# Designing a minibinder for a thioredoxin domain-containing protein

The target, a thioredoxin domain-containing protein from Betaproteobacteria: MLKLGFVTISMIASLAIGAPIDKFVVWDKNPTPPPLNVTTLSGEKISLTDFSDKTIVLNFWATWCAPCLKEIPSLLELRKQLPKKKFVVLFVNYGETKDRVESTWNKIGEGAMTLIDPEIKDVKAWIDVGLPTTVILNRKHQIVYKIIGDIDWSESEIVDVIKSIR

The starting 80-residue minibinder: QPLPPEHLFLIVVILRRRLRRLRREERRRGRGDRRARPRRFRLTIEIYTPNGVHRLVIEAETPAEFRERIRRAIAELERQ

Computed backbone of the complex, before any changes:
């Protein structure tokens, strides 16, 4: 008999009446990121190891995801503000065909590339609950932040925090 | 373990900016020509530290509920 999952234990501090909003989950591990083997629209293979010693802003998106499309311009602006020697912003489409992705990305990508995983080989392991999901990896490619939901990535305070990640 | 100040600052900035964006979205819809109620509003922030993962989840079914839950989260974080 195979055991298939990790034990998931949620330890949520009991909150006083009327304040149940914040949940902090404590884990005893520093998780290694799952693999990410994806391709460009032209078919070139890309993985996280192609970006050694760079801080990575890794954004997962889809053409049907309106909040993804709303935040992408701010990620493109963040990309312009980050020093390219030590930072990269990677856009990764969730499970759509090259033609569908290319049709949308030609309108919104502003010359940046997007990566695709049409068969959903690797992207599913990065997504818990939905899109957009943005994961920030430090220079050793350890996960530091994960944001699910759209934000404005071009706000100066957020840009400054990203620039501080080594 | 308490969350280091730099992470707390980031969470609060993200929450305040999301609240501002929600207000702008509500003004643009104005009279709410469509049912003005998306299925779900969600923001999750996870912070990975050597001691574990800290996760804040805010979900709601209406903009008013989402706004109120964000405000409560900010107030709670600022009391620390």
């Amino acid at each position: 008999m195979l055991k298939l999952g990790f034990v998931t234990i949620s330890m949520i501090a009991s909150l006083a009446i009327g304040a149940p909003i914040d949940k902090f989950v404590v884990w005893d591990k520093n998780p290694t990121p799952p693999p990410l083997n994806v391709t460009t629209l032209s078919g070139e293979k890309i993985s996280l190891t192609d970006f050694s010693d760079k801080t990575i802003v890794l954004n997962f998106w889809a053409t049907w995801c309106a909040p993804c499309l709303k935040e992408i311009p701010s990620l493109l602006e963040l990309r312009k503000q980050l020093p390219k020697k030590k930072f990269v912003v990677l856009f990764v489409n969730y499970g759509e065909t090259k033609d569908r992705v290319e049709s949308t990305w030609n309108k919104i990508g502003e010359g940046a590339m997007t990566l695709i995983d049409p068969e959903i080989k690797d992207v599913k392991a990065w997504i818990d609950v939905g899109l957009p999901t943005t994961v920030i990896l430090n220079r050793k490619h350890q996960i530091v932040y994960k944001i699910i939901g759209d934000i404005d990535w071009s706000e100066s305070e957020i840009v400054d925090v990203i620039k501080s990640i080594r | 373990q308490p969350l280091p100040p730099e992470h707390l600052f980031l969470i609060v900035v993200i929450l305040r900016r999301r609240l501002r964006r929600l207000r702008r979205e509500e003004r643009r819809r104005g009279r709410g020509d469509r049912r003005a109620r998306p299925r779900r509003f969600r923001l999750t922030i996870e912070i990975y530290t050597p001691n574990g993962v800290h996760r804040l989840v805010i979900e709601a079914e209406t903009p008013a509920e989402f706004r109120e839950r964000i405000r409560r989260a900010i107030a709670e974080l600022e009391r620390q």

The site centres on a target strand, V144 to I148. Nearby lie the target's hydrophobic P31, V129, I151, I158 and V161, and its acidic D150, E155 and E157. The binder's first strand pairs with the target strand, while its first helix reaches across to the acidic residues.

Every structure and binding effect here is a computer model's estimate, and none has been measured. Each trial mutates the incumbent, the best design so far, and is compared with it. Residues are the binder's unless marked as the target's.

## Trial 1

Problem: I'd welcome your opinion on whether Y48F+L56Y pushes predicted affinity up or down.

Solution: Neither direction, it seems. On the first strand, F48 keeps the tyrosine's contacts with target P31, I143 and V144, suggesting that the hydroxyl is dispensable. On the second strand, Y56 settles against target I21 and K23, where leucine made only glancing contact, without evident benefit. The starting design remains the incumbent.

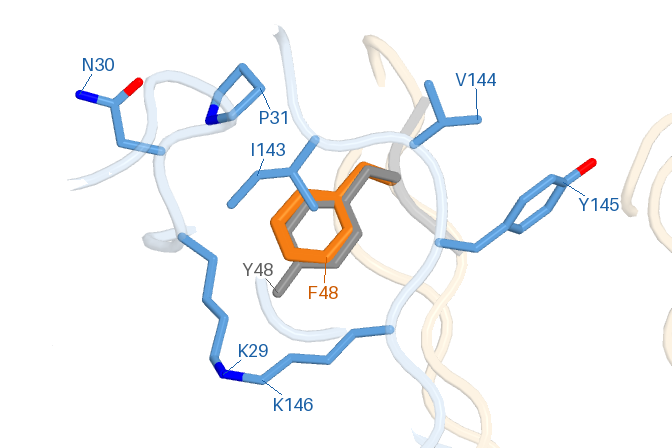
Y48F near target P31, I143 and V144, with the old side chain gray, the new one orange and target residues blue. These views use one predicted model apiece and draw its polar contacts as dashes; only those that persist from model to model count as bonds in the text.

## Trial 2

Problem: Does R18Q+Y48W do anything to predicted binding at all?

Solution: Yes, it strengthens it. In the first helix, Q18 gives up arginine's salt bridge to target D150, keeps the hydrogen bond to its backbone and gains contact with target I151. The larger ring of W48 adds target W27 to its neighbours. The binder repositions, and residues 49 to 51 form backbone hydrogen bonds with that same W27. Either mutation could be responsible, and both enter the incumbent.

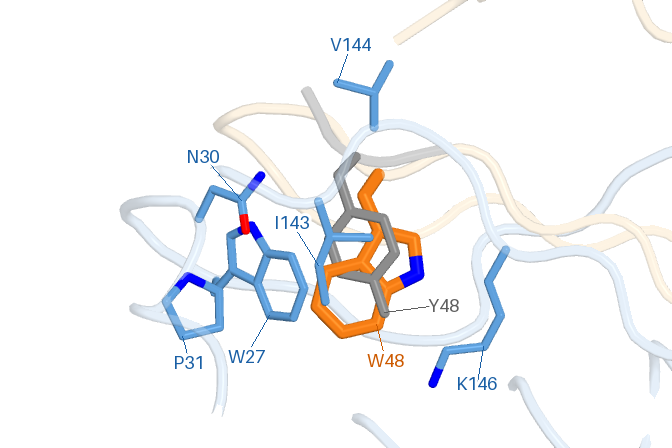
Y48W among target W27, P31, I143 and V144.

## Trial 3

Problem: Could L3Q+L56V cost the binder some of its predicted grip?

Solution: Yes, the grip loosens greatly. L3, in the opening loop, rests against target I21, and L56 against target P20. Neither polar glutamine nor shorter valine keeps a lasting contact. The binder moves, and H7 loses its hydrogen bond and packing with target Y145. Lost hydrophobic contact is a plausible cause, though the mutations' shares are unknown. The incumbent stays.

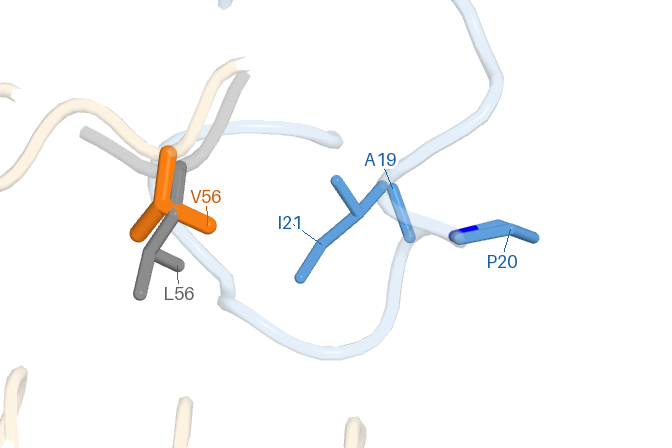
L56V beside target A19, P20 and I21.

## Trial 4

Problem: Would you expect V13A+R21E to push affinity up or down?

Solution: Down, the model predicts. Both sit in the first helix. A13 still meets target E157, but E21 loses arginine's salt bridge to target D150 and its hydrogen bonds to the backbone of target D150 and I151. Placing a negative charge near an aspartate is the likelier culprit. The pair is dropped.

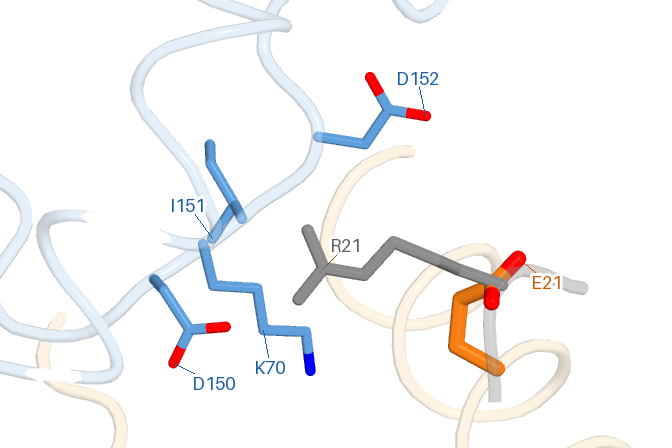
R21E near target K70, D150, I151 and D152.

## Trial 5

Problem: Does L10F+T44I change predicted binding at all?

Solution: Yes, it strengthens it. F10 in the first helix meets target Y145 and V161, as leucine did, now with an aromatic ring. I44 keeps the strand's backbone pairing with target I148 and also reaches target V129. Both plausibly bury more nonpolar surface, and the gain comes despite lost backbone hydrogen bonds to target F24 and W27. Both join the incumbent.

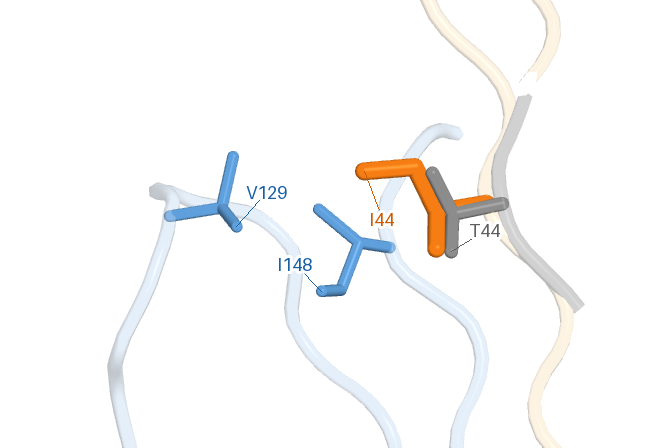
T44I beside target V129 and I148.

## Trial 6

Problem: Could R21N+W48L cost the binder some of its modelled grip?

Solution: Yes, it loosens sharply. Short, neutral N21 forfeits the salt bridge to target D150 and only grazes target D152. L48 keeps its backbone bond to target V144, but its side chain holds only target I143, leaving target W27 and P31. Either loss could matter, and the incumbent stands.

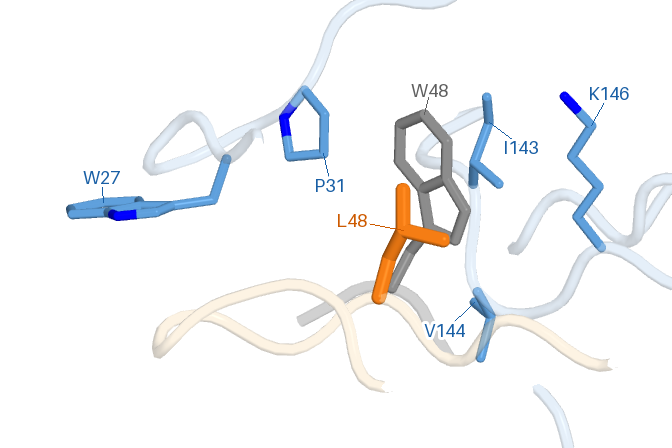
W48L with target W27, P31, I143 and V144.

## Trial 7

Problem: What is your view: does E46D+E76Q push predicted affinity up or down?

Solution: Neither, apparently. D46 preserves the first strand's pairing with target K146, along with a like charge near target D128. Q76, in the third helix, lets go of target I17. As the binder resettles, W48 trades target W27 for K146, so that W27 contact seems replaceable. Neither mutation is kept.

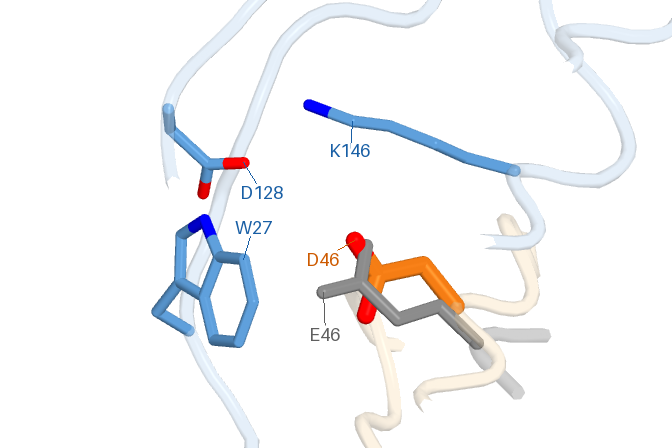
E46D near target D128 and K146.

## Trial 8

Problem: Does R42N+A73R do anything to computed binding?

Solution: Not really, it's neutral. On the first strand, N42 only brushes target V129, which arginine lay against. R73 in the third helix makes a salt bridge to target D22, where alanine had no lasting contact. The effects may cancel, or both may be small. The incumbent is unchanged.

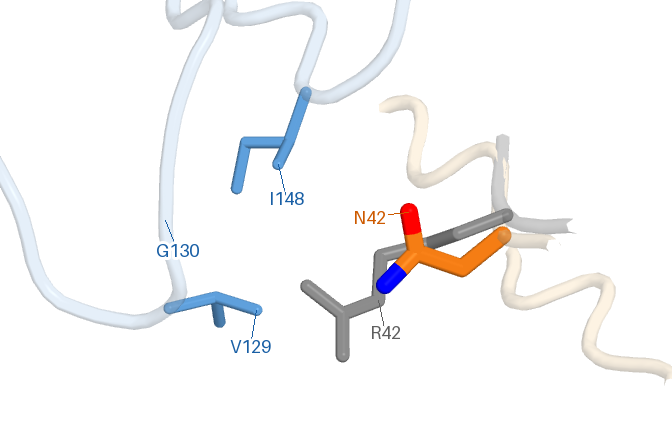
R42N near target V129, G130 and I148.

## Trial 9

Problem: Could E25A+A73G weaken the binder's predicted hold?

Solution: No, the hold stays about as before. E25 in the first helix only skims target K70, and A25 has no steady partner. G73 comes faintly within reach of target P20 and I21. R17 loses its salt bridge to target E157, which suggests that this bridge is not essential. The incumbent stays.

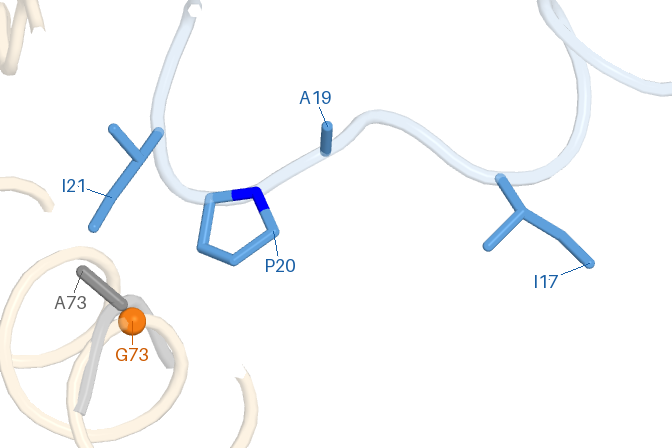
A73G near target I17, P20 and I21.

## Trial 10

Problem: I'd welcome your guess on whether W48Q+N51R moves predicted affinity up or down.

Solution: Down. Q48 still meets target P31, I143 and V144 but loses target W27, and a polar amide probably covers this nonpolar patch less well than a ring. In the following loop, R51 loses asparagine's faint contacts with target F24, V26 and W27. The pair is discarded.

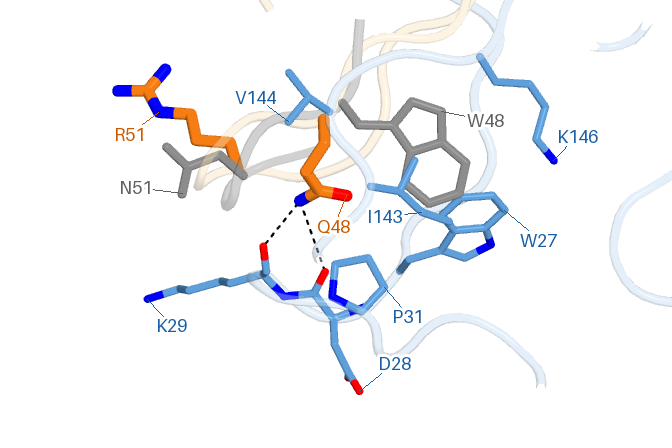
W48Q+N51R with target W27, K29, P31, I143 and V144.

## Trial 11

Problem: Does I14V+R42L have any effect on predicted binding?

Solution: Not really. V14 in the first helix is smaller than isoleucine yet still reaches target I151 and I158, so it appears to do the same job. L42, like asparagine before it, makes only slight contact with target V129, suggesting that arginine's contact there matters little. The incumbent remains.

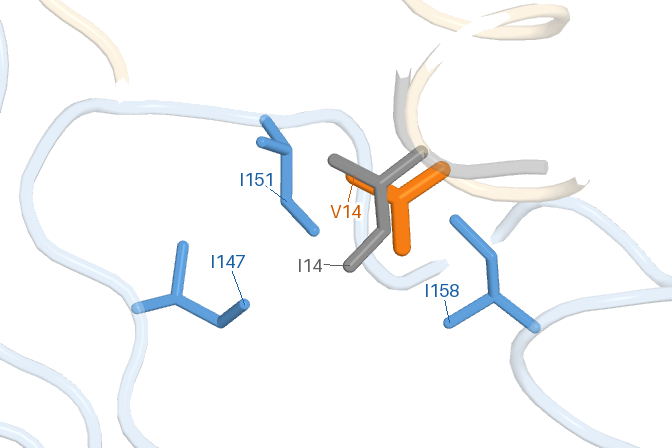
I14V among target I147, I151 and I158.

## Trial 12

Problem: Could E25R+L56R cost the binder some of its computed grip?

Solution: No, the grip is much the same. R25 finds no lasting partner. R56 lies against target D22, whereas leucine in this incumbent only brushes target I21. Position 56 has now tolerated tyrosine and arginine, which casts some suspicion on L3Q in trial 3, though valine may be a poor fit. Nothing is carried forward.

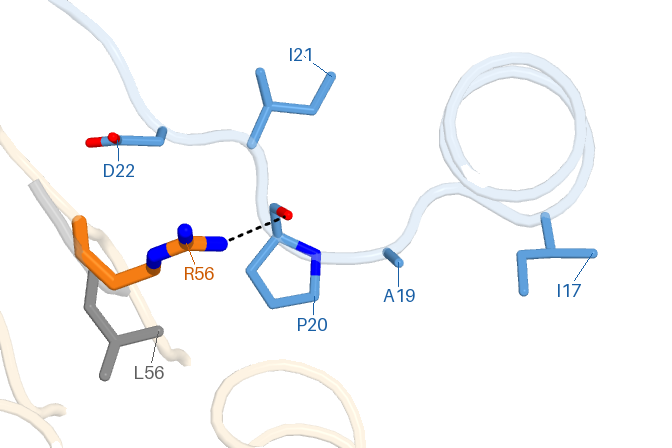
L56R near target P20, I21 and D22.

## Trial 13

Problem: In your opinion, does H54F+R69I send predicted affinity up or down?

Solution: Neither direction, it seems. H54 on the second strand rests against target F24, while F54 only grazes it as the binder shifts. I69 in the third helix loses arginine's slight touch on target P20. Added hydrophobicity probably offers little when it is not buried against the target. The incumbent stays.

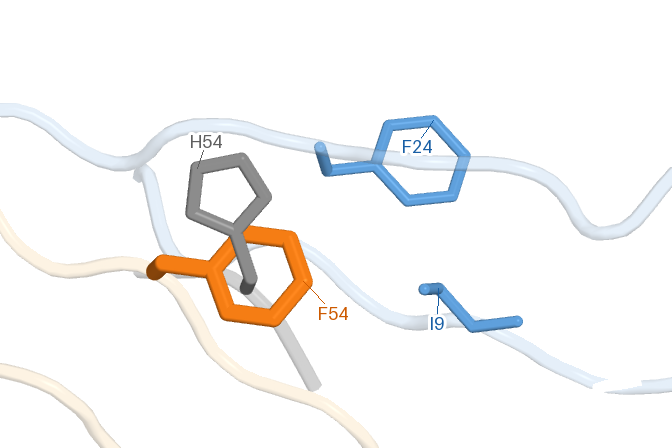
H54F near target I9 and F24.

## Trial 14

Problem: Does E46L+V57W do anything to modelled binding at all?

Solution: Not really, it's neutral. L46 removes the like charge near target D128 and keeps the pairing with target K146. W57 on the second strand reaches target V129, where valine only skimmed target P20. W48 exchanges target W27 for K29 and K146. The contacts do not explain why these apparent gains bring nothing, and the pair is left behind.

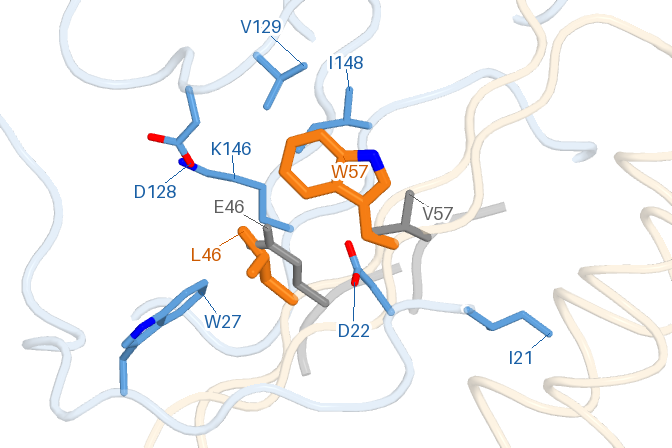
E46L+V57W with target D128, V129, K146 and I148.

## Trial 15

Problem: Could W48Q+E76W cost the binder some of its predicted grip?

Solution: Yes, the grip loosens. Q48 again loses target W27, while W76 meets target A13 instead of I17. W48Q has now fared worse with different partners, which points to it as the cause. Since W48 can leave target W27 harmlessly, the loss of the aromatic ring probably matters more than that one contact. The incumbent holds.

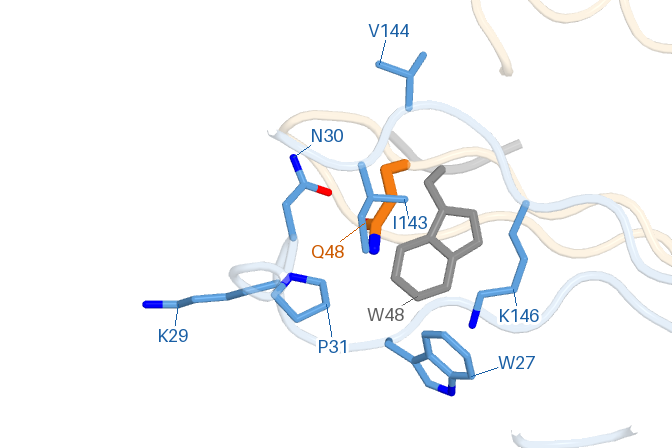
W48Q among target W27, P31, I143 and V144.

## Trial 16

Problem: Which way would you say R55A+R69L pushes predicted affinity?

Solution: Neither way, it appears. R55 on the second strand has only glancing contacts. With the binder repositioned, A55 meets target I12 and pairs its backbone with target K23. L69 swaps a faint contact with target P20 for one with target G18. Neither arginine seems important, and the incumbent is retained.

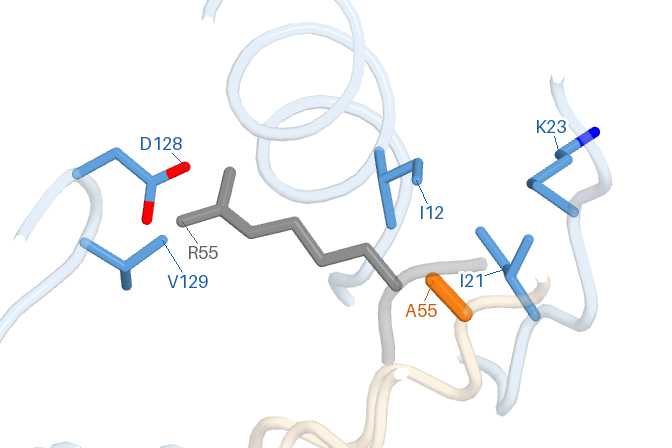
R55A near target I12, I21 and K23.

## Trial 17

Problem: Does Q18E+H54P make any difference to predicted binding?

Solution: Yes, it weakens it. E18 still touches target I151 but loses the hydrogen bond to the backbone of target D150. Unlike glutamine or arginine, glutamate has no side-chain donor, and it brings negative charge toward that aspartate. P54 loses target F24 and, lacking a backbone NH, may distort the second strand. The binder shifts, and either mutation could be responsible. Neither is kept.

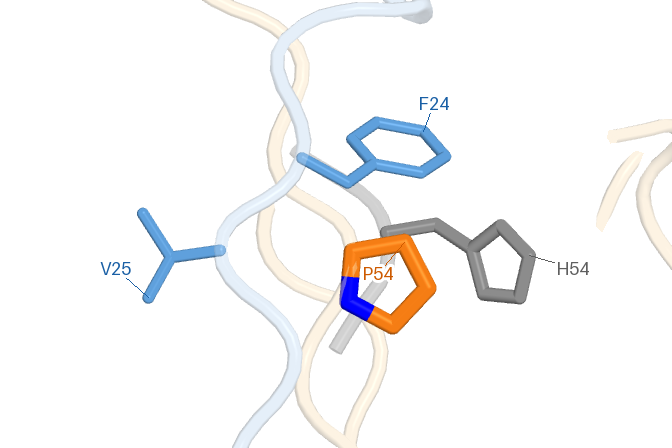
H54P beside target F24 and V25.

## What this target wants

The best design comes from trial 5 and carries L10F+R18Q+T44I+Y48W. It is predicted to bind far better than the start, with a confidently modelled interface.

Its sequence: QPLPPEHLFFIVVILRRQLRRLRREERRRGRGDRRARPRRFRLIIEIWTPNGVHRLVIEAETPAEFRERIRRAIAELERQ

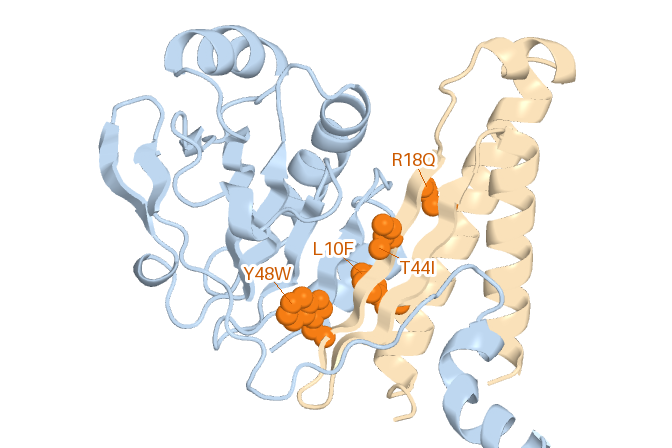
The final complex, with the target pale blue, the binder pale orange and side chains that differ from the start as orange spheres.

The predictions favor a first strand paired with target V144, K146 and I148. It carries a large aromatic at 48, tryptophan in the best design, over target P31 and I143, and isoleucine at 44 against target V129 and I148.

Along the first helix, they favor phenylalanine at 10 against target Y145 and V161, a branched hydrophobe at 14, a hydrogen-bond donor such as glutamine at 18, and arginine at 21 for target D150. These preferences are inferred from paired mutations.

The predictions argue against glutamine or leucine at 48, acids at 18 or 21, proline at 54, and the combination L3Q+L56V. Positions 25, 42, 46, 55, 69 and 73 tolerate the substitutions tried, with no predicted gain.